User: The target is a PPOX class F420-dependent oxidoreductase from Actinomycetes, possibly one domain of it. Where does this nanobody sit on it?

Target: MTATTDEELERLGAATYVSLTTFRRDGRAVATPVWASREADALWVWTEAGSGKVKRLHHDSRVLLAPCDARGRLQGAHVEGTARVSSAPEDLERVTRLHAAKYRLAFHAWRTLGRLVRGLPEYVAVEITLP

Starting nanobody: QLQLVESGGGLVQAGGSMRLSCAASGTFDPDAWGWHRQAPGKQRELVAKIYNGKTDYDDSVKGRFTISRDNTKNTVYLQMNSLKVEDTAVYYCAAIFDIATGPVYWGQGTQVTVSS

Here is the predicted structure of the unmutated complex.
Amino acid sequence: MTATTDEELERLGAATYVSLTTFRRDGRAVATPVWASREADALWVWTEAGSGKVKRLHHDSRVLLAPCDARGRLQGAHVEGTARVSSAPEDLERVTRLHAAKYRLAFHAWRTLGRLVRGLPEYVAVEITLP
Amino acid sequence: QLQLVESGGGLVQAGGSMRLSCAASGTFDPDAWGWHRQAPGKQRELVAKIYNGKTDYDDSVKGRFTISRDNTKNTVYLQMNSLKVEDTAVYYCAAIFDIATGPVYWGQGTQVTVSS
Repeated sequence: MTATTDEELERLGAATYVSLTTFRRDGRAVATPVWASREADALWVWTEAGSGKVKRLHHDSRVLLAPCDARGRLQGAHVEGTARVSSAPEDLERVTRLHAAKYRLAFHAWRTLGRLVRGLPEYVAVEITLP
Repeated sequence: QLQLVESGGGLVQAGGSMRLSCAASGTFDPDAWGWHRQAPGKQRELVAKIYNGKTDYDDSVKGRFTISRDNTKNTVYLQMNSLKVEDTAVYYCAAIFDIATGPVYWGQGTQVTVSS
């Protein structure tokens, strides 16, 4: 991993929200503010399996990433990455452990209230690597 | 940045129909949408929601109201038929952009008034 790539992962992993850009088949960009956590050479996202962003990633694994606020206002430059969607139990354990460590009480409160409000969504892990 | 823009409210006769629209700005694609309403002196209540192709409605509007989305326009609709005076309220669009980790975002509200 290059020093520039390490610096980019550090910046993205420190941000509370990351703007995750995925692409429609026609090439149009779609951005979503998401939680993201870094481990080693990857950034990890935890999201719903049936979401539009996951459907787009199944057709085009390219992503753009930038730090943002909760409403998606960008707070830094975009970085290119490649996404791998996984339903594997070990990847789901990894991303939830990383989010629990990074987001602490908010993660646990969000999961509890989310289940009461949102039902029981099916989740996937998204591993993002930088070139 | 995210914005939700509501439209379609106004005055309608009882028994009439009205369609509300809510569009997400630009490049955003919410995982979930909902319509809520707040009548004078009452608490805001869920009217309809759509998530992962599934819809759910408050009992007071079942069979009369339909929520739908147009993914090509990042827009959700509420078709309201057989309107009653008790449907009079401010209607709020709500969206969640990432169902796993995102908060609920609200529009500004649009007034619907049903006259007898």

Advisor: It covers strands around target P33, W46 and E48, nearby loops, and a helix bearing K53 and R56. Binder D29, D31 and D98 pair with that helix's positive charges, while CDR3 lies against the strands. Numbering is sequential along each chain, not by an antibody scheme. All structures and effects on binding here are computed, not measured.

User: Taking this as the reference, what do D29→S and Y105→F do?

Advisor: Together they are predicted to weaken binding. In CDR1, serine cannot keep the salt bridge to target R56; in CDR3, phenylalanine lacks the hydroxyl for hydrogen bonding to target A70's backbone. Either loss could matter, but the variant cannot be placed reliably.

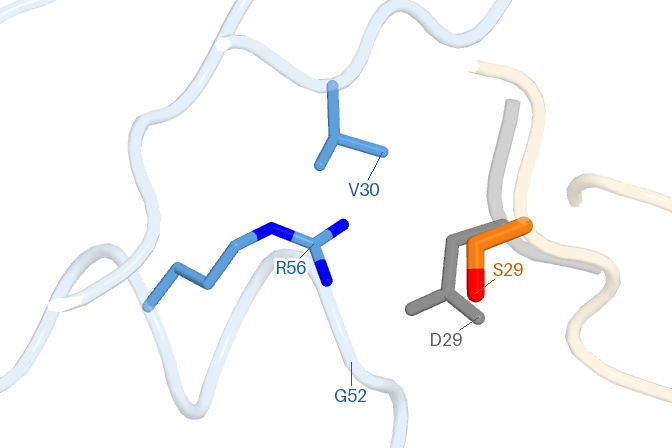
D29→S near target V30, G52 and R56, with the old side chain gray, the new orange and target residues blue. Throughout, dashed lines are the polar contacts of just the one model drawn; the text goes by what most predictions agree on, which may be fewer bonds.

User: What about I96→F in CDR3?

Advisor: It comes out behind in the prediction. The isoleucine has no consistent target contact and the variant's pose is uncertain, so contacts offer no explanation.

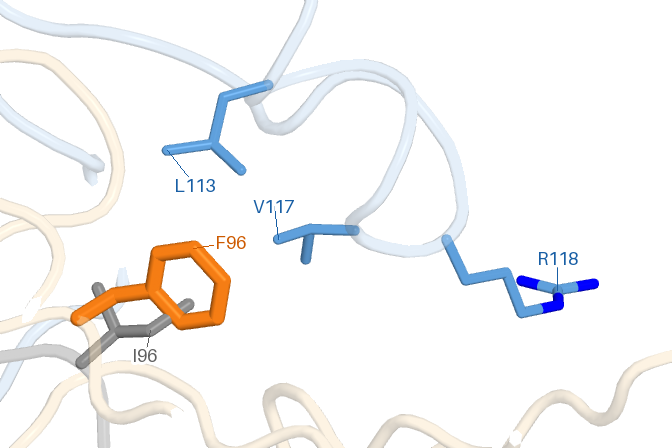
I96→F near target L113, V117 and R118.

User: And F97→L with T101→S, in the same loop?

Advisor: This step is predicted to strengthen binding and becomes the reference. Leucine rests against target P33, which phenylalanine only grazes. Serine retains the packing on target W35 and hydrogen bonds to its backbone, while its own backbone bonds to target Y17. This step alone cannot divide the credit.

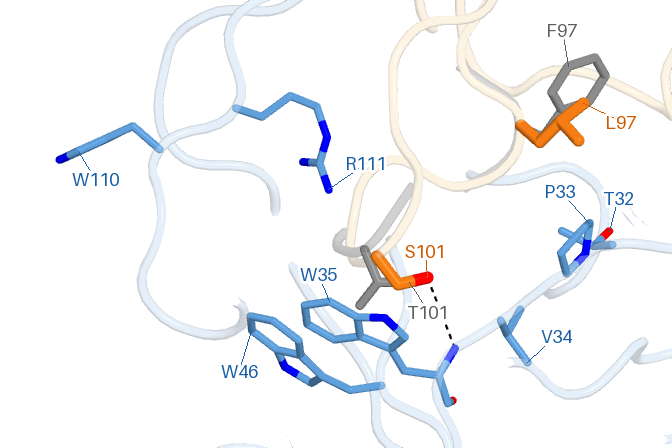
F97→L and T101→S near target P33, V34 and W35.

User: How do I96→Y and S101→F compare with that?

Advisor: They are predicted to be neutral, so the reference stays. Position 96 loses its contact with target L116, and F101 trades hydrogen bonds for packing among target W35, W46, F107 and W110. The nanobody shifts, and gains may offset losses.

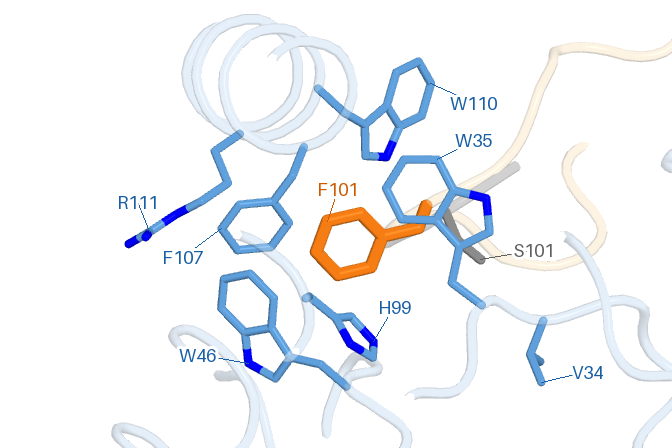
S101→F among target W35, W46, F107 and W110.

User: What do G26→K and A32→V do in CDR1?

Advisor: They come out level in the prediction and are not kept. Both positions seem peripheral: lysine only brushes target G72, and valine loses alanine's faint contact with target V117.

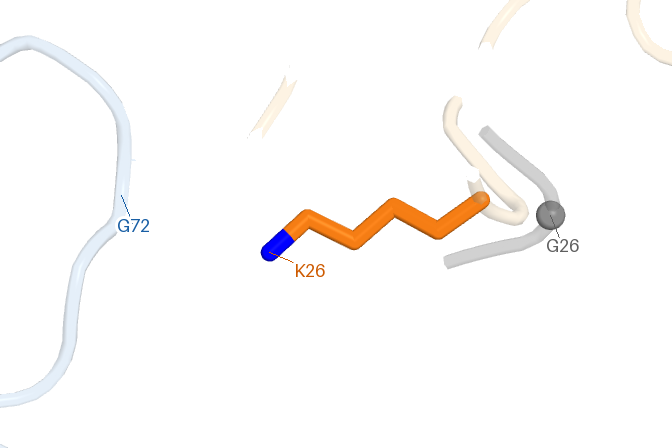
G26→K beside target G72.

User: And S101→T alone?

Advisor: Predicted binding is about unchanged, and serine stays. Threonine still lies against target W35, though without the hydrogen bonds. Since this reversal costs little, F97→L probably accounts for the earlier gain.

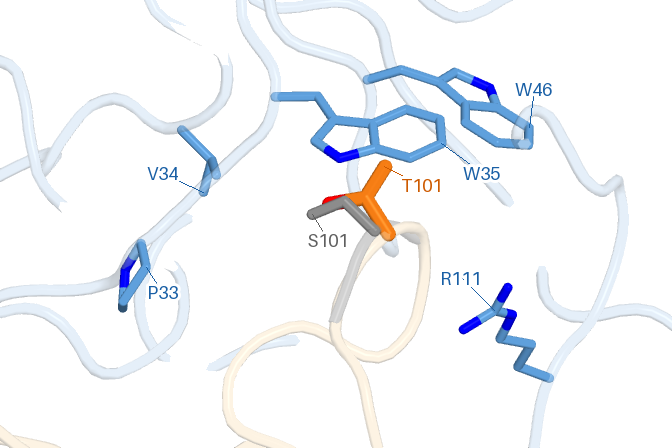
S101→T near target V34, W35 and W46.

User: What happens with A100→G in CDR3?

Advisor: The substitution is predicted to be beneficial and joins the reference. Alanine presses against target W46 and Y123, whereas glycine only skims them. Meanwhile binder I99 gains packing with target Y123, and binder V104 with target W110. Removing the methyl may let the surrounding loop settle better.

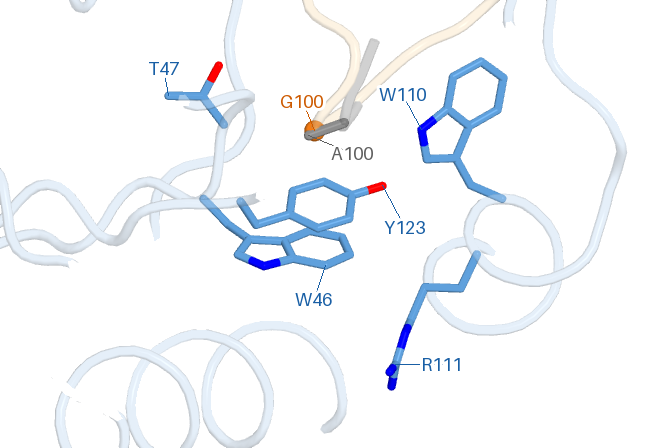
A100→G near target W46, W110 and Y123.

User: And G100→Y?

Advisor: It falls far behind in the prediction. Tyrosine contacts target W46, W110 and Y123, among others, and hydrogen bonds to target P121's backbone. However, binder I99 and V104 lose their recently gained packing, suggesting that the ring fits at its neighbours' expense.

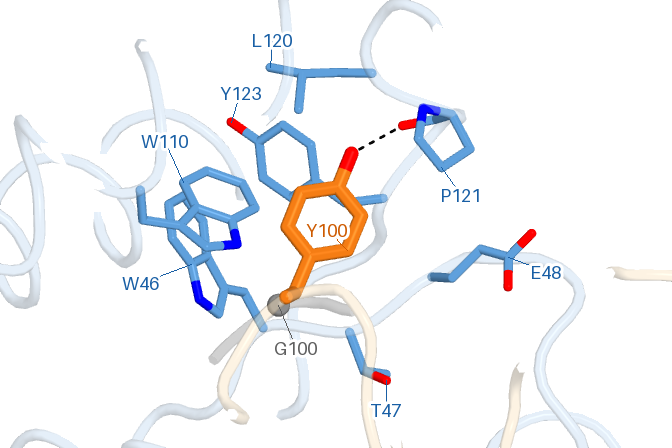
G100→Y among target W46, W110, P121 and Y123.

User: How does S101→V fare?

Advisor: It is predicted to weaken binding greatly. Valine reaches target W46 and W110 but has no hydroxyl to bond with target W35's backbone, and binder I96 and I99 lose contacts with W110. Disturbed loop seating may matter more than the hydroxyl, since the earlier neutral variants also lack that bond.

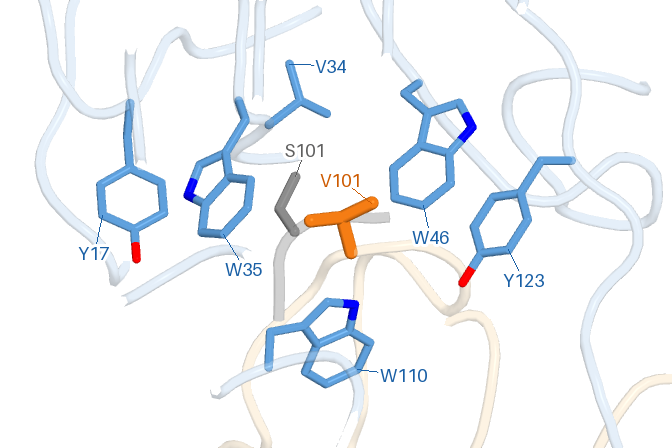
S101→V near target W35, W46 and W110.

User: What about its neighbour, G102→F?

Advisor: The predicted effect is strongly deleterious. Glycine hardly meets the target, while phenylalanine lies against target W35 and W110. Binder K49 loses a hydrogen bond to target L116, but contacts explain little here; the loop may need glycine's backbone freedom.

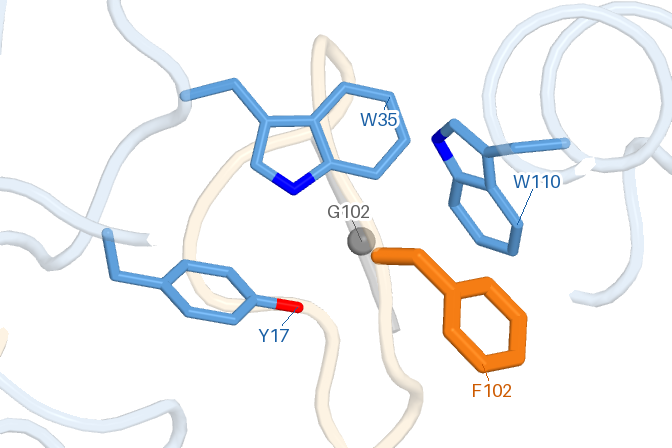
G102→F near target Y17, W35 and W110.

User: And Y51→S in CDR2 with V104→G in CDR3?

Advisor: Predicted binding drops sharply. Serine loses tyrosine's hydrogen bond to target E48 and its packing there and on V117, while glycine gives up target W110. Either shortening could be responsible.

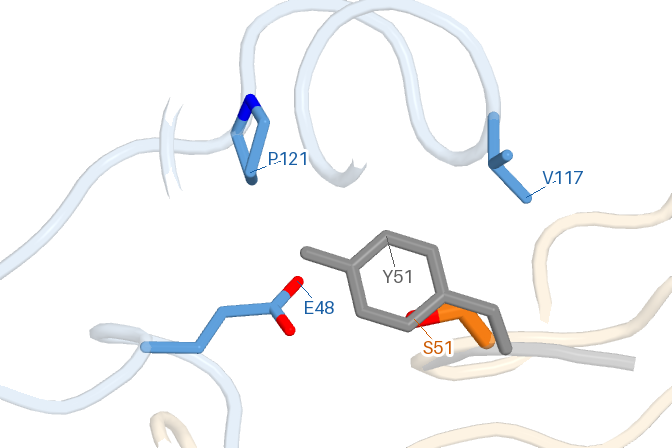
Y51→S near target E48, V117 and P121.

User: What of Y51→V with N52→R?

Advisor: The pair trails the reference in the prediction. Arginine makes fuller contact with target G50 than asparagine does, but valine no longer engages target E48, and binder F28 loses its packing. The new contact apparently cannot compensate.

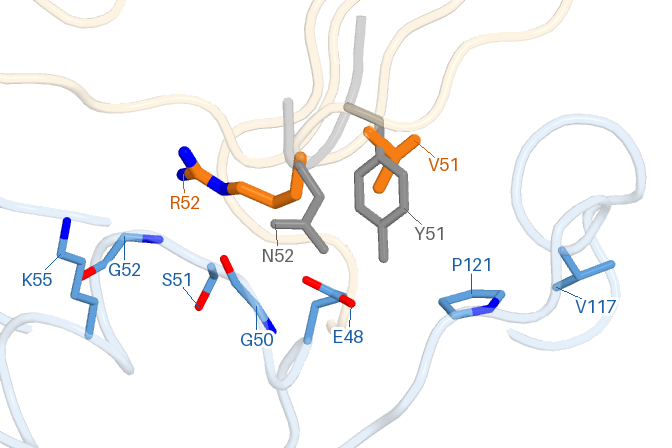
Y51→V and N52→R near target E48, G50 and K55.

User: What does S101→E do?

Advisor: It is predicted to be highly deleterious. No dependable pose emerges, so the cause is uncertain, but a carboxylate may be costly to bury where serine meets target W35.

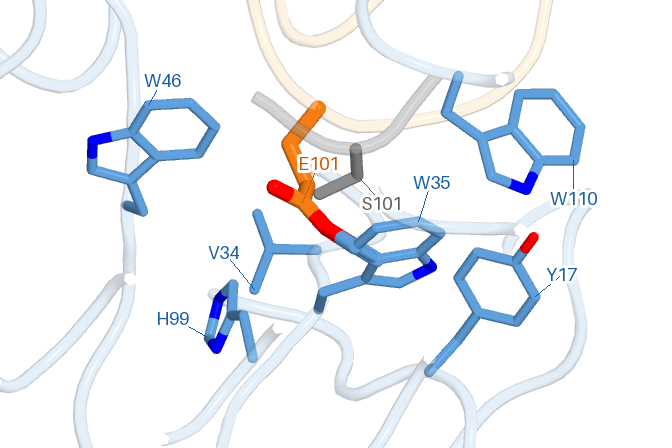
S101→E near target Y17, W35 and W110.

User: And F28→I in CDR1 with S101→N?

Advisor: This step comes out far behind in the prediction. Isoleucine loses the ring's packing against target P33 and G72. Asparagine touches target V34 and W35 but lacks serine's hydrogen bond. Their effects cannot be separated.

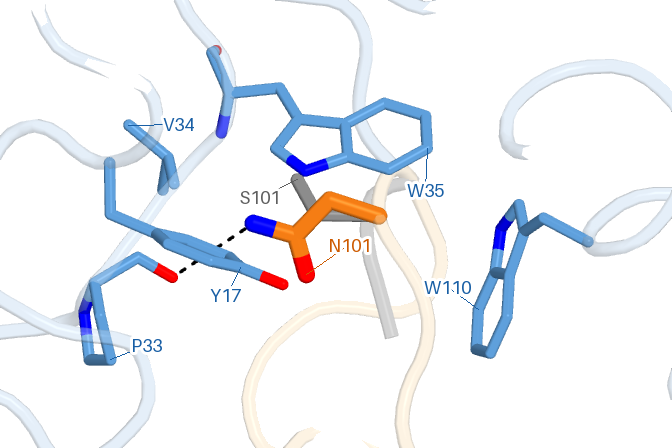
S101→N near target P33, V34 and W35.

User: How about G100→A with V104→A?

Advisor: Binding is predicted to weaken. A100 gains packing against target W46, T47 and Y123, yet position 104 loses target W110, and binder I96 and I99 shed contacts too. This fits the earlier preference for glycine, although V104→A may contribute.

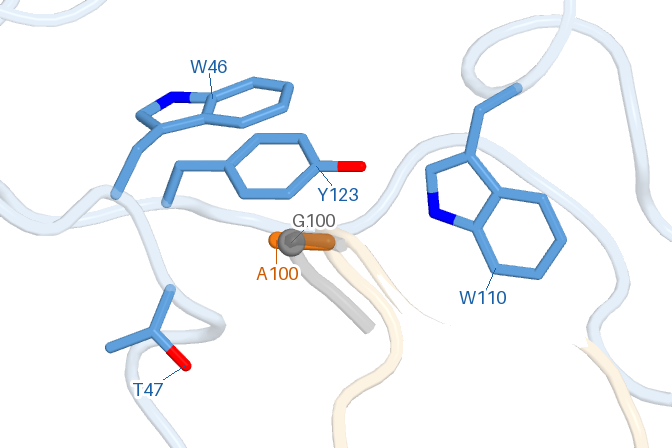
G100→A near target W46, T47, W110 and Y123.

User: And G100→I alone?

Advisor: The prediction puts it far below the reference. Isoleucine fills space against target W46, T47, W110 and Y123 that glycine leaves open, while binder Y51 loses its hydrogen bond to target E48, and binder I96 and I99 lose packing. Bulk here again seems to unsettle other contacts.

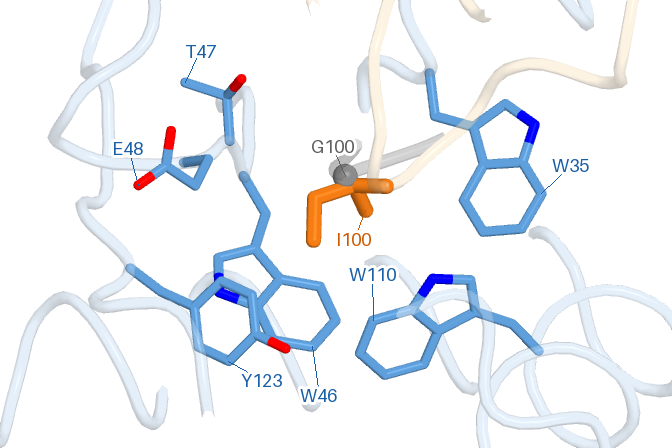
G100→I among target W46, T47, W110 and Y123.

User: What do T27→Y in CDR1 and Y51→R do?

Advisor: They come out ahead in the prediction and are carried forward. Arginine replaces tyrosine's hydrogen bond to target E48 with a salt bridge and also bonds to target G119's backbone. Y27 forms a backbone-to-backbone hydrogen bond with target A31, which threonine only brushes in the previous reference. Charge pairing is a plausible reason, but neither substitution is isolated.

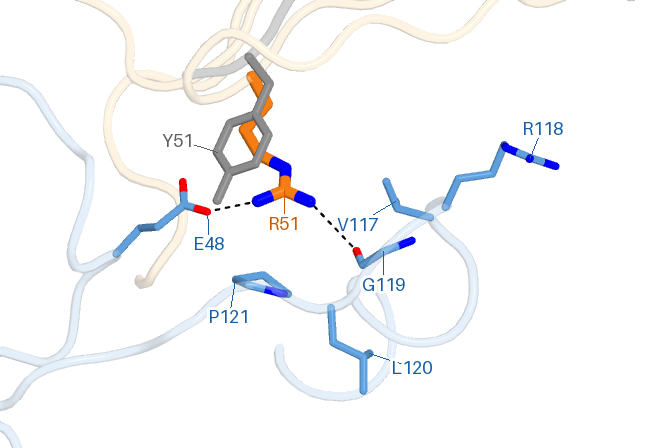
Y51→R near target E48, R118 and G119.

User: Which design ranks highest overall?

Advisor: That one, with predicted binding far better than the start's and a confidently modelled interface. It carries T27→Y, Y51→R, F97→L, A100→G and T101→S.

Its sequence: QLQLVESGGGLVQAGGSMRLSCAASGYFDPDAWGWHRQAPGKQRELVAKIRNGKTDYDDSVKGRFTISRDNTKNTVYLQMNSLKVEDTAVYYCAAILDIGSGPVYWGQGTQVTVSS

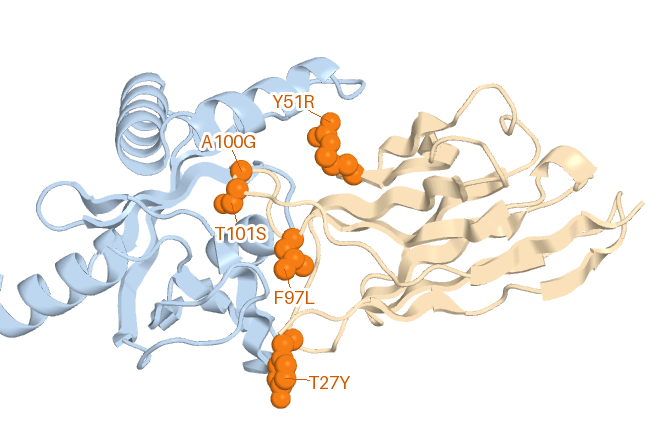
The whole complex, with the target pale blue, the binder pale orange and side chains that differ from the start as orange spheres.

User: So what does this target want from a binder?

Advisor: The predictions favor complementary charges around a closely seated CDR3. Acidic binder residues meet basic target ones: D29 with R56, D31 and D98 with K53, and D56 with R118. Binder position 51 suits a long side chain that can bond to target E48, with arginine in the best design. Binder F28 and L97 supply hydrophobic packing on target P33, binder I96 and V104 on target W110, and binder I99 on target P121 and Y123, while binder Y105 bonds to target A70's backbone.

They also favor glycine at binder positions 100 and 102, and serine at 101, although threonine and, alongside I96→Y, phenylalanine are tolerated there when 100 is alanine. They argue against bulk at 100 or 102, valine or glutamate at 101 and, from paired substitutions only, shorter side chains at 51 or 104. Extra contacts at one residue can come at the expense of the rest of the loop.